The protein component of ribonuclease P from Ureaplasma diversum posed a mixed chemical problem. The site combined helix isoleucines and strand valines with lysine, arginine, asparagine and tyrosine side chains, so a binder had to cover greasy surface while accommodating charged and polar groups.

The target sequence was: MAKFSSLKKNEQIIEVIKKQNRVHSRDFSIYYLANQTQGLRLAISVAKKYFKKATQRNRNKRLIKAALIALDFSLNNFDLVIVLKPSFTDGDFLVLCHHLHKAIKKIISNQSTKQTKVLNHEVRKE

The starting nanobody, and first lead, was: EVQLVESGGGLVQAGGSLRLSCVASGIIISDHIMAWYRQPPGNERDWVATIFGGTPVYADSVKGRFTVSRDNAKNTLYLQMNSLEPEDTATYYCWDFQDDIWGQGTLVTVSS

Modelled complex:
Amino acid sequence: MAKFSSLKKNEQIIEVIKKQNRVHSRDFSIYYLANQTQGLRLAISVAKKYFKKATQRNRNKRLIKAALIALDFSLNNFDLVIVLKPSFTDGDFLVLCHHLHKAIKKIISNQSTKQTKVLNHEVRKE
Amino acid sequence: EVQLVESGGGLVQAGGSLRLSCVASGIIISDHIMAWYRQPPGNERDWVATIFGGTPVYADSVKGRFTVSRDNAKNTLYLQMNSLEPEDTATYYCWDFQDDIWGQGTLVTVSS
């Protein structure tokens, strides 16, 4: 099974980014939104202003995807929109993997805190 | 340097209309995902609309009343606001997703 699929429709991407739920790394940001059953879906934004050649932009997208494939993590049923910052370079794949893994752990942690608050609210209602 | 400058806000009676402008420099707005947000007095910033490619997407509260458009020759994003209600009172901001840059905002006050 593929670890993730593409988030292709503009409306899907807008749904992820409009809530402004995000984690920041030095070289990228990740916007995230839980989905119910659709697995891990991914869009990668690489701005022409900062990455002028199409071959460079495509290579950078492939590096992010390769890092996600190489990592061992348990994030599922999320839509992610990853935005590369101008500081992003392709010089050290292991550093990219490290920063990406830390960002994913933060997303998981943020979601766990959110689920704990929802359970506490439901207990109070009863 | 990327800059966004909103204008066109003001005082308007309920039922009236305003057109807001967001003039961009340092980017080509047709290459970017652009959005309008608003911050009512004493409240958090709320999403209003996003334009990504050809078709804008709107918050339910503004559908049918607000329209987003672009003028690429002027590098300007517009928000046409019709049938304004007092609940539309807010400072309106444009946002450039790719650069995470906001304008300084323009105040819209809708009186009853």

All structures and outcomes were computed predictions; binding was never measured. Residues are numbered sequentially along each chain, not by an antibody scheme.

## Mutant 1: position 33

Binder isoleucine 33, in CDR1 against target Ile17, was changed to leucine. Under this change, predicted binding was worse. Leu33 still touched Ile17, but binder Phe52 lost target Ile13 and Ile14, suggesting that the different branching disturbed nearby packing.

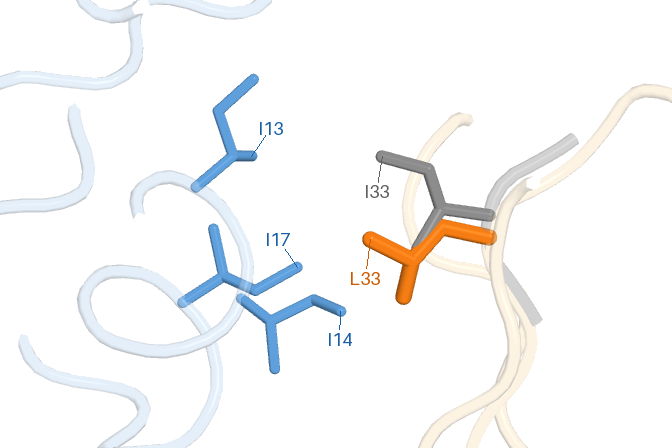
Isoleucine 33 to leucine, with the old side chain gray, the new one orange, and target Ile13, Ile14 and Ile17 blue. In every panel, a dashed line is a polar contact in that particular model; the text goes by what most predictions agree on, which may be fewer bonds.

## Mutant 2: position 52

Binder phenylalanine 52, in CDR2, was changed to isoleucine. It had rested against target Asn10, Ile13 and Ile14, with a backbone hydrogen bond to Asn10. The change left predicted binding about where it was and was not kept. Ile52 touched only Asn10 and Ile14, without the hydrogen bond, so an aromatic ring seemed dispensable.

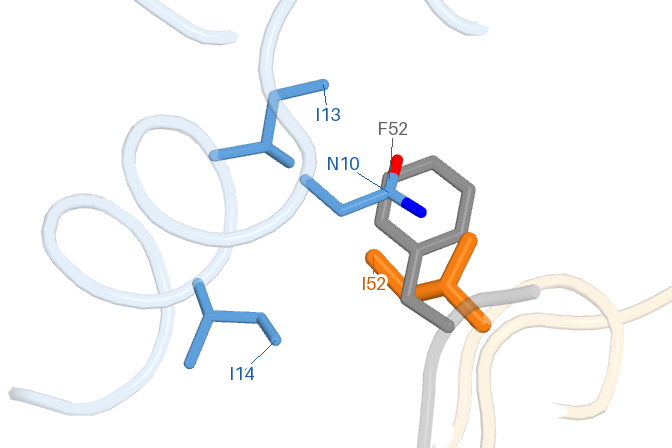
Phenylalanine 52 to isoleucine, with target Asn10, Ile13 and Ile14.

## Mutant 3: position 99

Binder aspartate 99, in CDR3, which touched and hydrogen-bonded to target Tyr50, was changed to tyrosine. With this change, the binder was expected to fall far short of the current lead. Tyr99 kept a hydrogen bond but not the packing, and binder Gly26 lost its bond to target Lys49. A small acid probably suited this lysine-bearing loop better.

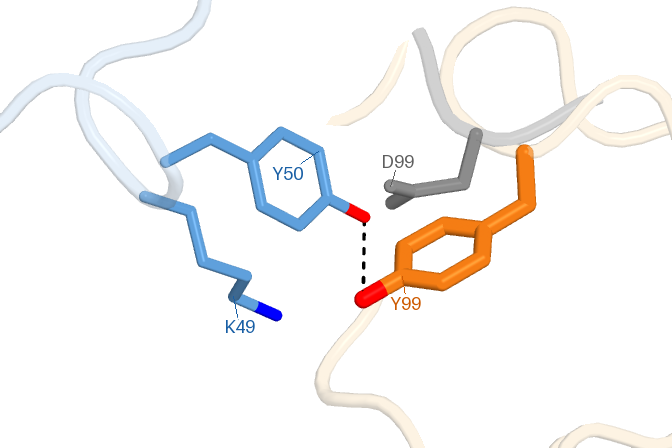
Aspartate 99 to tyrosine, with target Lys49 and Tyr50.

## Mutant 4: position 100

Binder aspartate 100, the CDR3 salt-bridge partner of target Arg22, was changed to valine. According to the prediction, this mutant bound far worse than the current lead. It could not be placed reliably on the target, plausibly because valine cannot pair with arginine's charge.

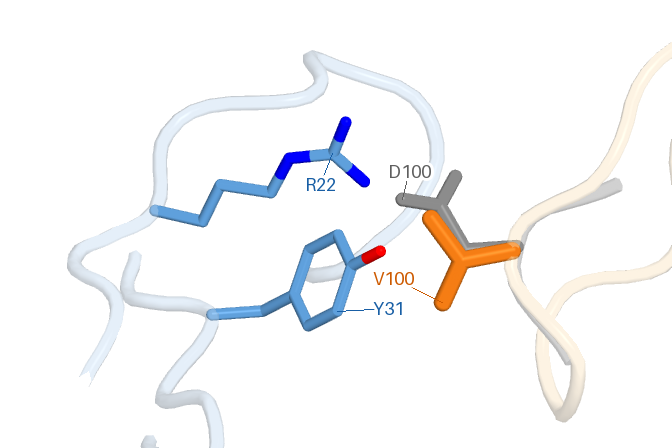
Aspartate 100 to valine, laid onto the earlier design's pose, with target Arg22 and Tyr31.

## Mutant 5: positions 52 and 97

This mutant changed binder phenylalanine 52 to tyrosine, beside the target helix, and phenylalanine 97 to methionine, where CDR3 met target Ile17, Tyr31 and Val83. Under these changes, modelled binding was far worse. Tyr52 lost target Ile13 and Ile14, and Met97 lost Tyr31. Either loss of packing could have been responsible.

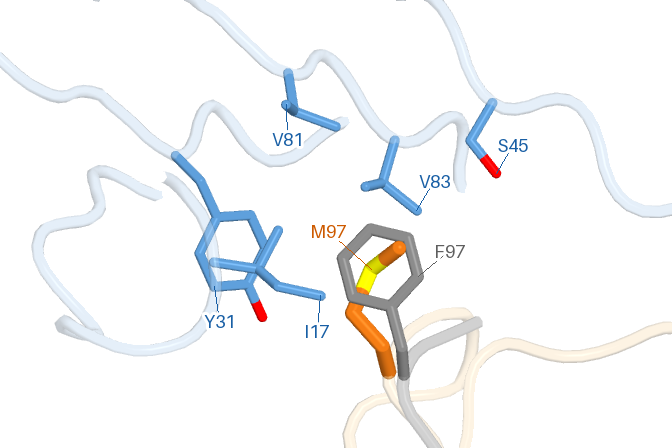
Phenylalanine 97 to methionine, with target Ile17, Tyr31, Ser45, Val81 and Val83.

## Mutant 6: position 97

Binder phenylalanine 97, seated on target Ile17, Tyr31 and Val83, was changed to tyrosine. Placed in the current lead, the change shifted predicted binding sharply for the worse. No dependable arrangement emerged. The added hydroxyl may have been crowded, or buried without a partner, in this largely nonpolar patch.

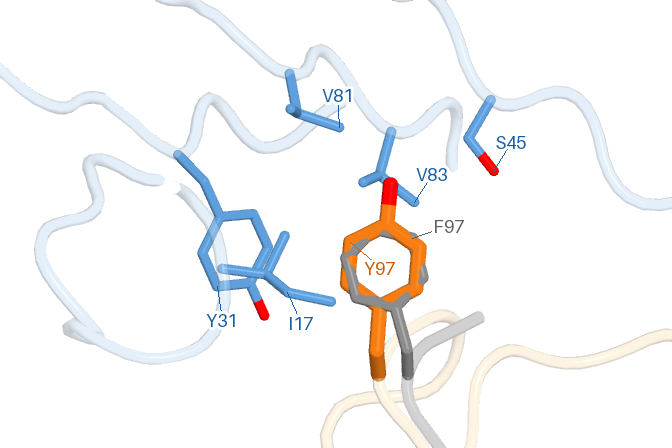
Phenylalanine 97 to tyrosine, with target Ile17, Tyr31, Ser45, Val81 and Val83.

## Mutant 7: position 50

Binder threonine 50, in CDR2 against target Ile14, was changed to methionine. Carrying this change, the binder was expected to underperform the current lead by a wide margin. Met50 reached target Ile17 and Lys18 as well as Ile14, so the contacts did not explain the result. The longer chain may have lacked room.

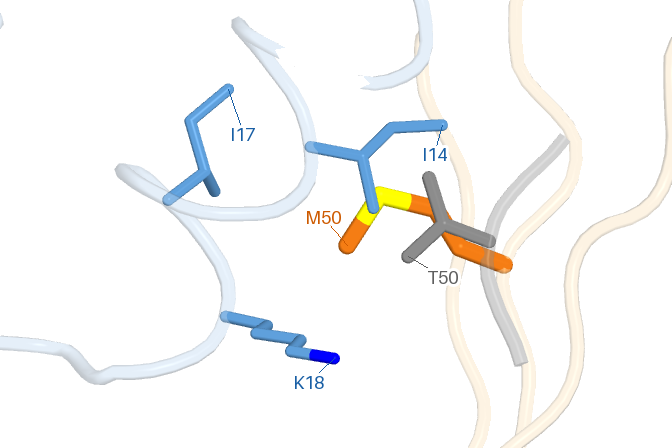
Threonine 50 to methionine, with target Ile14, Ile17 and Lys18.

## Mutant 8: positions 26 and 97

The binder changes were glycine 26 to serine and phenylalanine 97 to proline. Gly26, in CDR1, had made a backbone hydrogen bond to target Lys49, while Phe97 covered the patch around target Val83. The prediction had this mutant binding far worse than the current lead. Its placement was uncertain. Proline could have distorted CDR3, but its effect was not isolated.

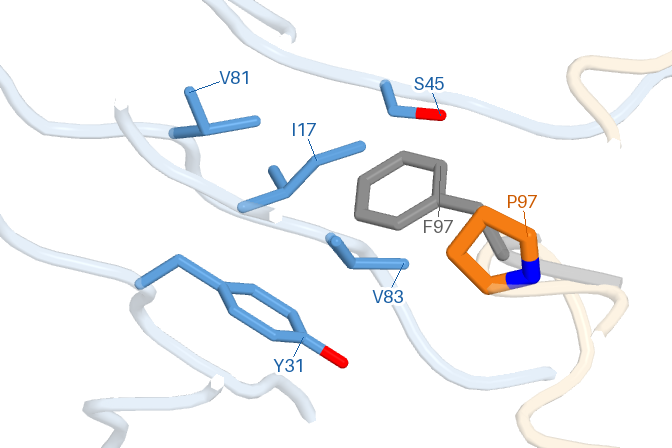
Phenylalanine 97 to proline, laid onto the earlier design's pose, with target Ile17, Tyr31, Ser45, Val81 and Val83.

## Mutant 9: position 52

Binder phenylalanine 52, against target Asn10, Ile13 and Ile14, was changed to methionine. Under this change, predicted binding was better, and the mutant became the current lead. Met52 kept the same partners and backbone hydrogen bond, so contacts alone did not explain the gain. A flexible nonpolar chain perhaps fitted the helix more comfortably.

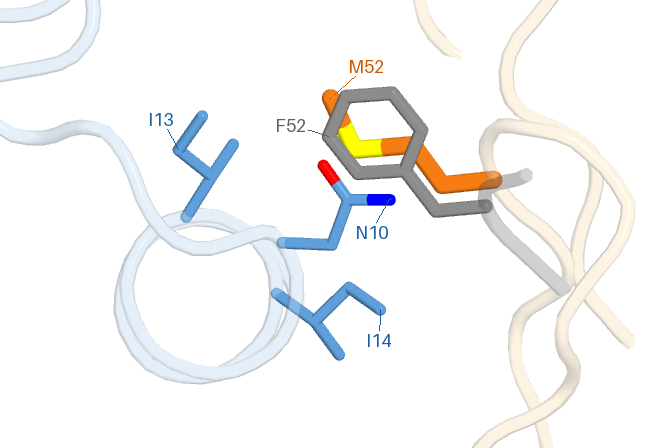
Phenylalanine 52 to methionine, with target Asn10, Ile13 and Ile14.

## Mutant 10: positions 26 and 97

This mutant changed binder glycine 26 to asparagine, at the contact with target Lys49, and phenylalanine 97 to valine, over target Ile17, Tyr31 and Val83. In the current lead, the pair shifted computed binding steeply downward. No reliable complex was obtained. Valine may have been too short for the patch, though Asn26 could also have contributed.

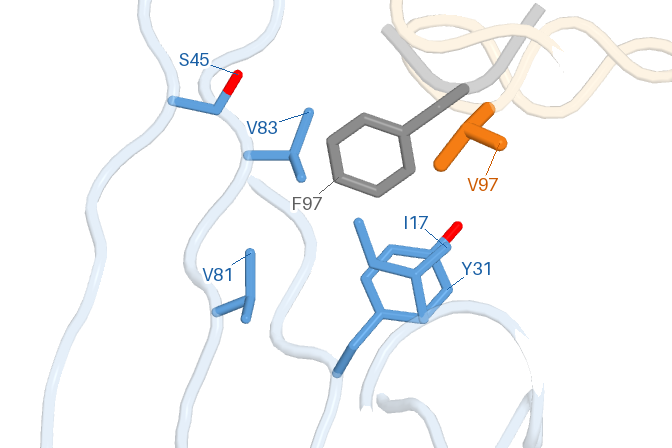
Phenylalanine 97 to valine, with target Ile17, Tyr31, Ser45, Val81 and Val83.

## Mutant 11: positions 53 and 100

The binder changes were glycine 53 to tyrosine and aspartate 100 to glycine. Gly53, in CDR2, had only grazed target Asn10, whereas Asp100 paired with target Arg22. With both included, the binder was expected to trail far behind the current lead. Its position was unresolved. Removing the salt bridge was a likely cause, but added bulk at 53 could not be excluded.

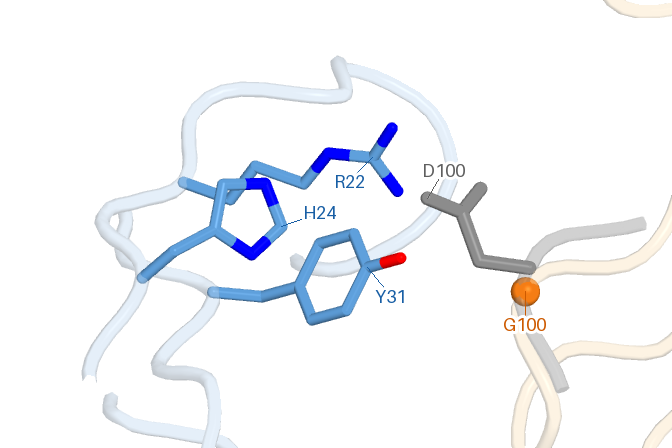
Aspartate 100 to glycine, with target Arg22, His24 and Tyr31.

## Mutant 12: positions 52 and 100

This mutant changed binder methionine 52 to tyrosine, on the target helix, and aspartate 100 to glutamine, opposite target Arg22. According to the prediction, it bound far worse than the current lead. Tyr52 lost target Ile13 and the backbone bond to Asn10. Gln100 hydrogen-bonded to target Tyr31 and touched Val83, but these contacts apparently could not offset the losses at both positions.

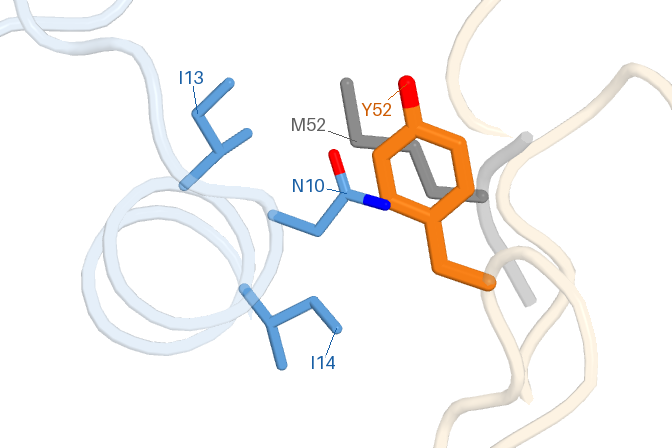
Methionine 52 to tyrosine, with target Asn10, Ile13 and Ile14.

## Mutant 13: positions 95 and 97

The binder's CDR3 changes were tryptophan 95 to valine and phenylalanine 97 to histidine. Trp95 had lain against target Gln20 and Tyr31, and Phe97 against Ile17, Tyr31 and Val83. Under these changes, modelled binding was far worse. No trustworthy pose resulted, possibly because both reduced the nonpolar cover around Tyr31.

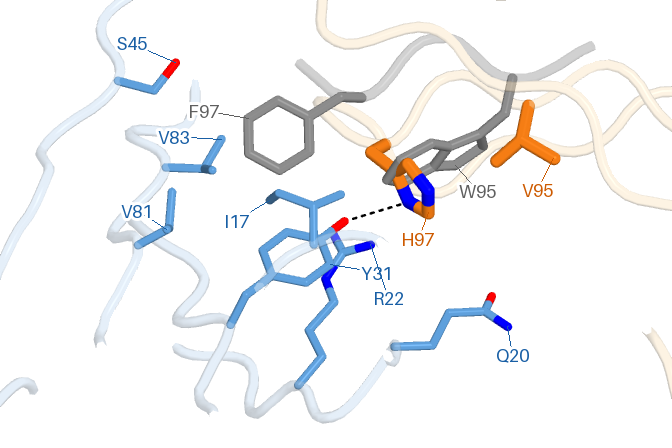
Tryptophan 95 to valine and phenylalanine 97 to histidine, with target residues including Ile17, Gln20, Tyr31 and Val83.

## Mutant 14: position 52

Binder methionine 52, touching target Asn10, Ile13 and Ile14, was changed to histidine. Placed in the current lead, the change shifted predicted binding unfavorably. His52 added a hydrogen bond to Asn10 but left the isoleucines, suggesting that nonpolar packing was worth more here.

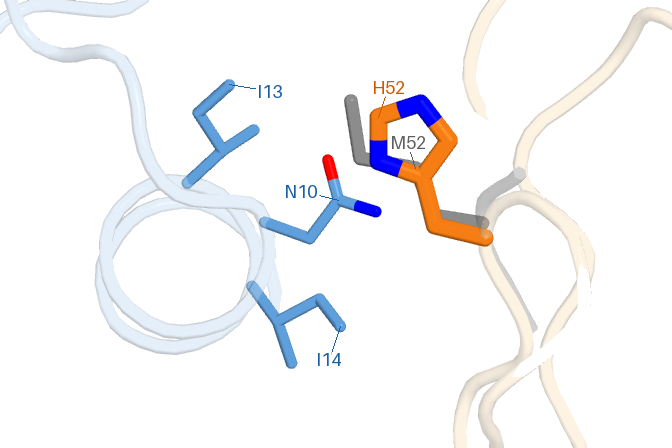
Methionine 52 to histidine, with target Asn10, Ile13 and Ile14.

## Mutant 15: position 26

Binder glycine 26, whose backbone bonded to target Lys49, was changed to phenylalanine. With this change, the binder was expected to underperform the current lead. Phe26 made no lasting target contact, and binder Gln98 lost target Ala47. Glycine may have permitted a backbone shape that the bulkier residue resisted.

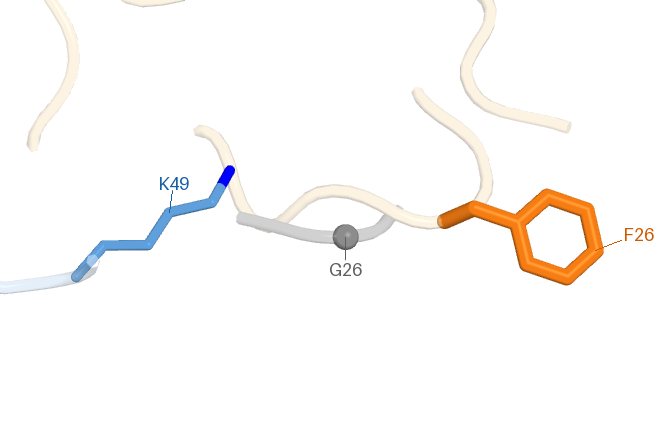
Glycine 26 to phenylalanine, with target Lys49.

## Mutant 16: positions 32 and 56

The binder changes were histidine 32 to asparagine in CDR1 and proline 56 to isoleucine in CDR2. Neither old residue had touched the target consistently. According to the prediction, this mutant bound far better than the current lead, which it replaced. The new residues also lacked steady contacts, but binder Thr55 now hydrogen-bonded to target Asn10 and lay against Asn10 and Glu11. Replacing the adjacent proline may have let CDR2 settle differently, although neither change was tested alone.

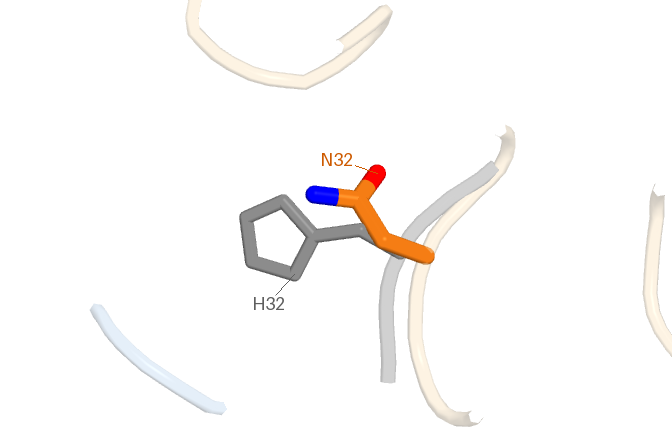
Histidine 32 to asparagine, with no target residue close enough to be drawn.

## The resulting design

The best design combined histidine 32 to asparagine, phenylalanine 52 to methionine and proline 56 to isoleucine, and was predicted to bind far better than the starting nanobody.

Its sequence was: EVQLVESGGGLVQAGGSLRLSCVASGIIISDNIMAWYRQPPGNERDWVATIMGGTIVYADSVKGRFTVSRDNAKNTLYLQMNSLEPEDTATYYCWDFQDDIWGQGTLVTVSS

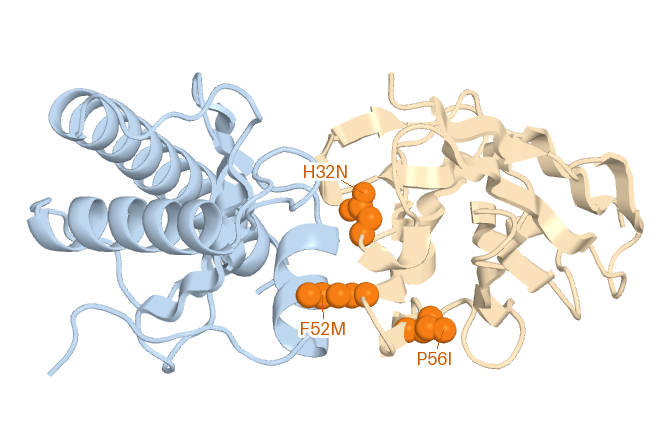
The final complex, with the target pale blue, the binder pale orange and side chains differing from the start as orange spheres.

Against the target's strands and neighboring loop, the predictions favored binder Phe97 on the nonpolar patch, Asp100 opposite target Arg22, Asp99 beside target Tyr50 and Gly26 near target Lys49. Binder Trp95 covered target Gln20 and Tyr31, though it was never changed alone. Along the helix, they favored binder Ile33, a small threonine at 50 and a flexible, nonpolar methionine at 52, with Asn32 and Ile56 taken together.

They disfavored replacing either CDR3 acid, adding even a hydroxyl at 97, enlarging 26 or 50, and placing leucine at 33 or a polar ring at 52.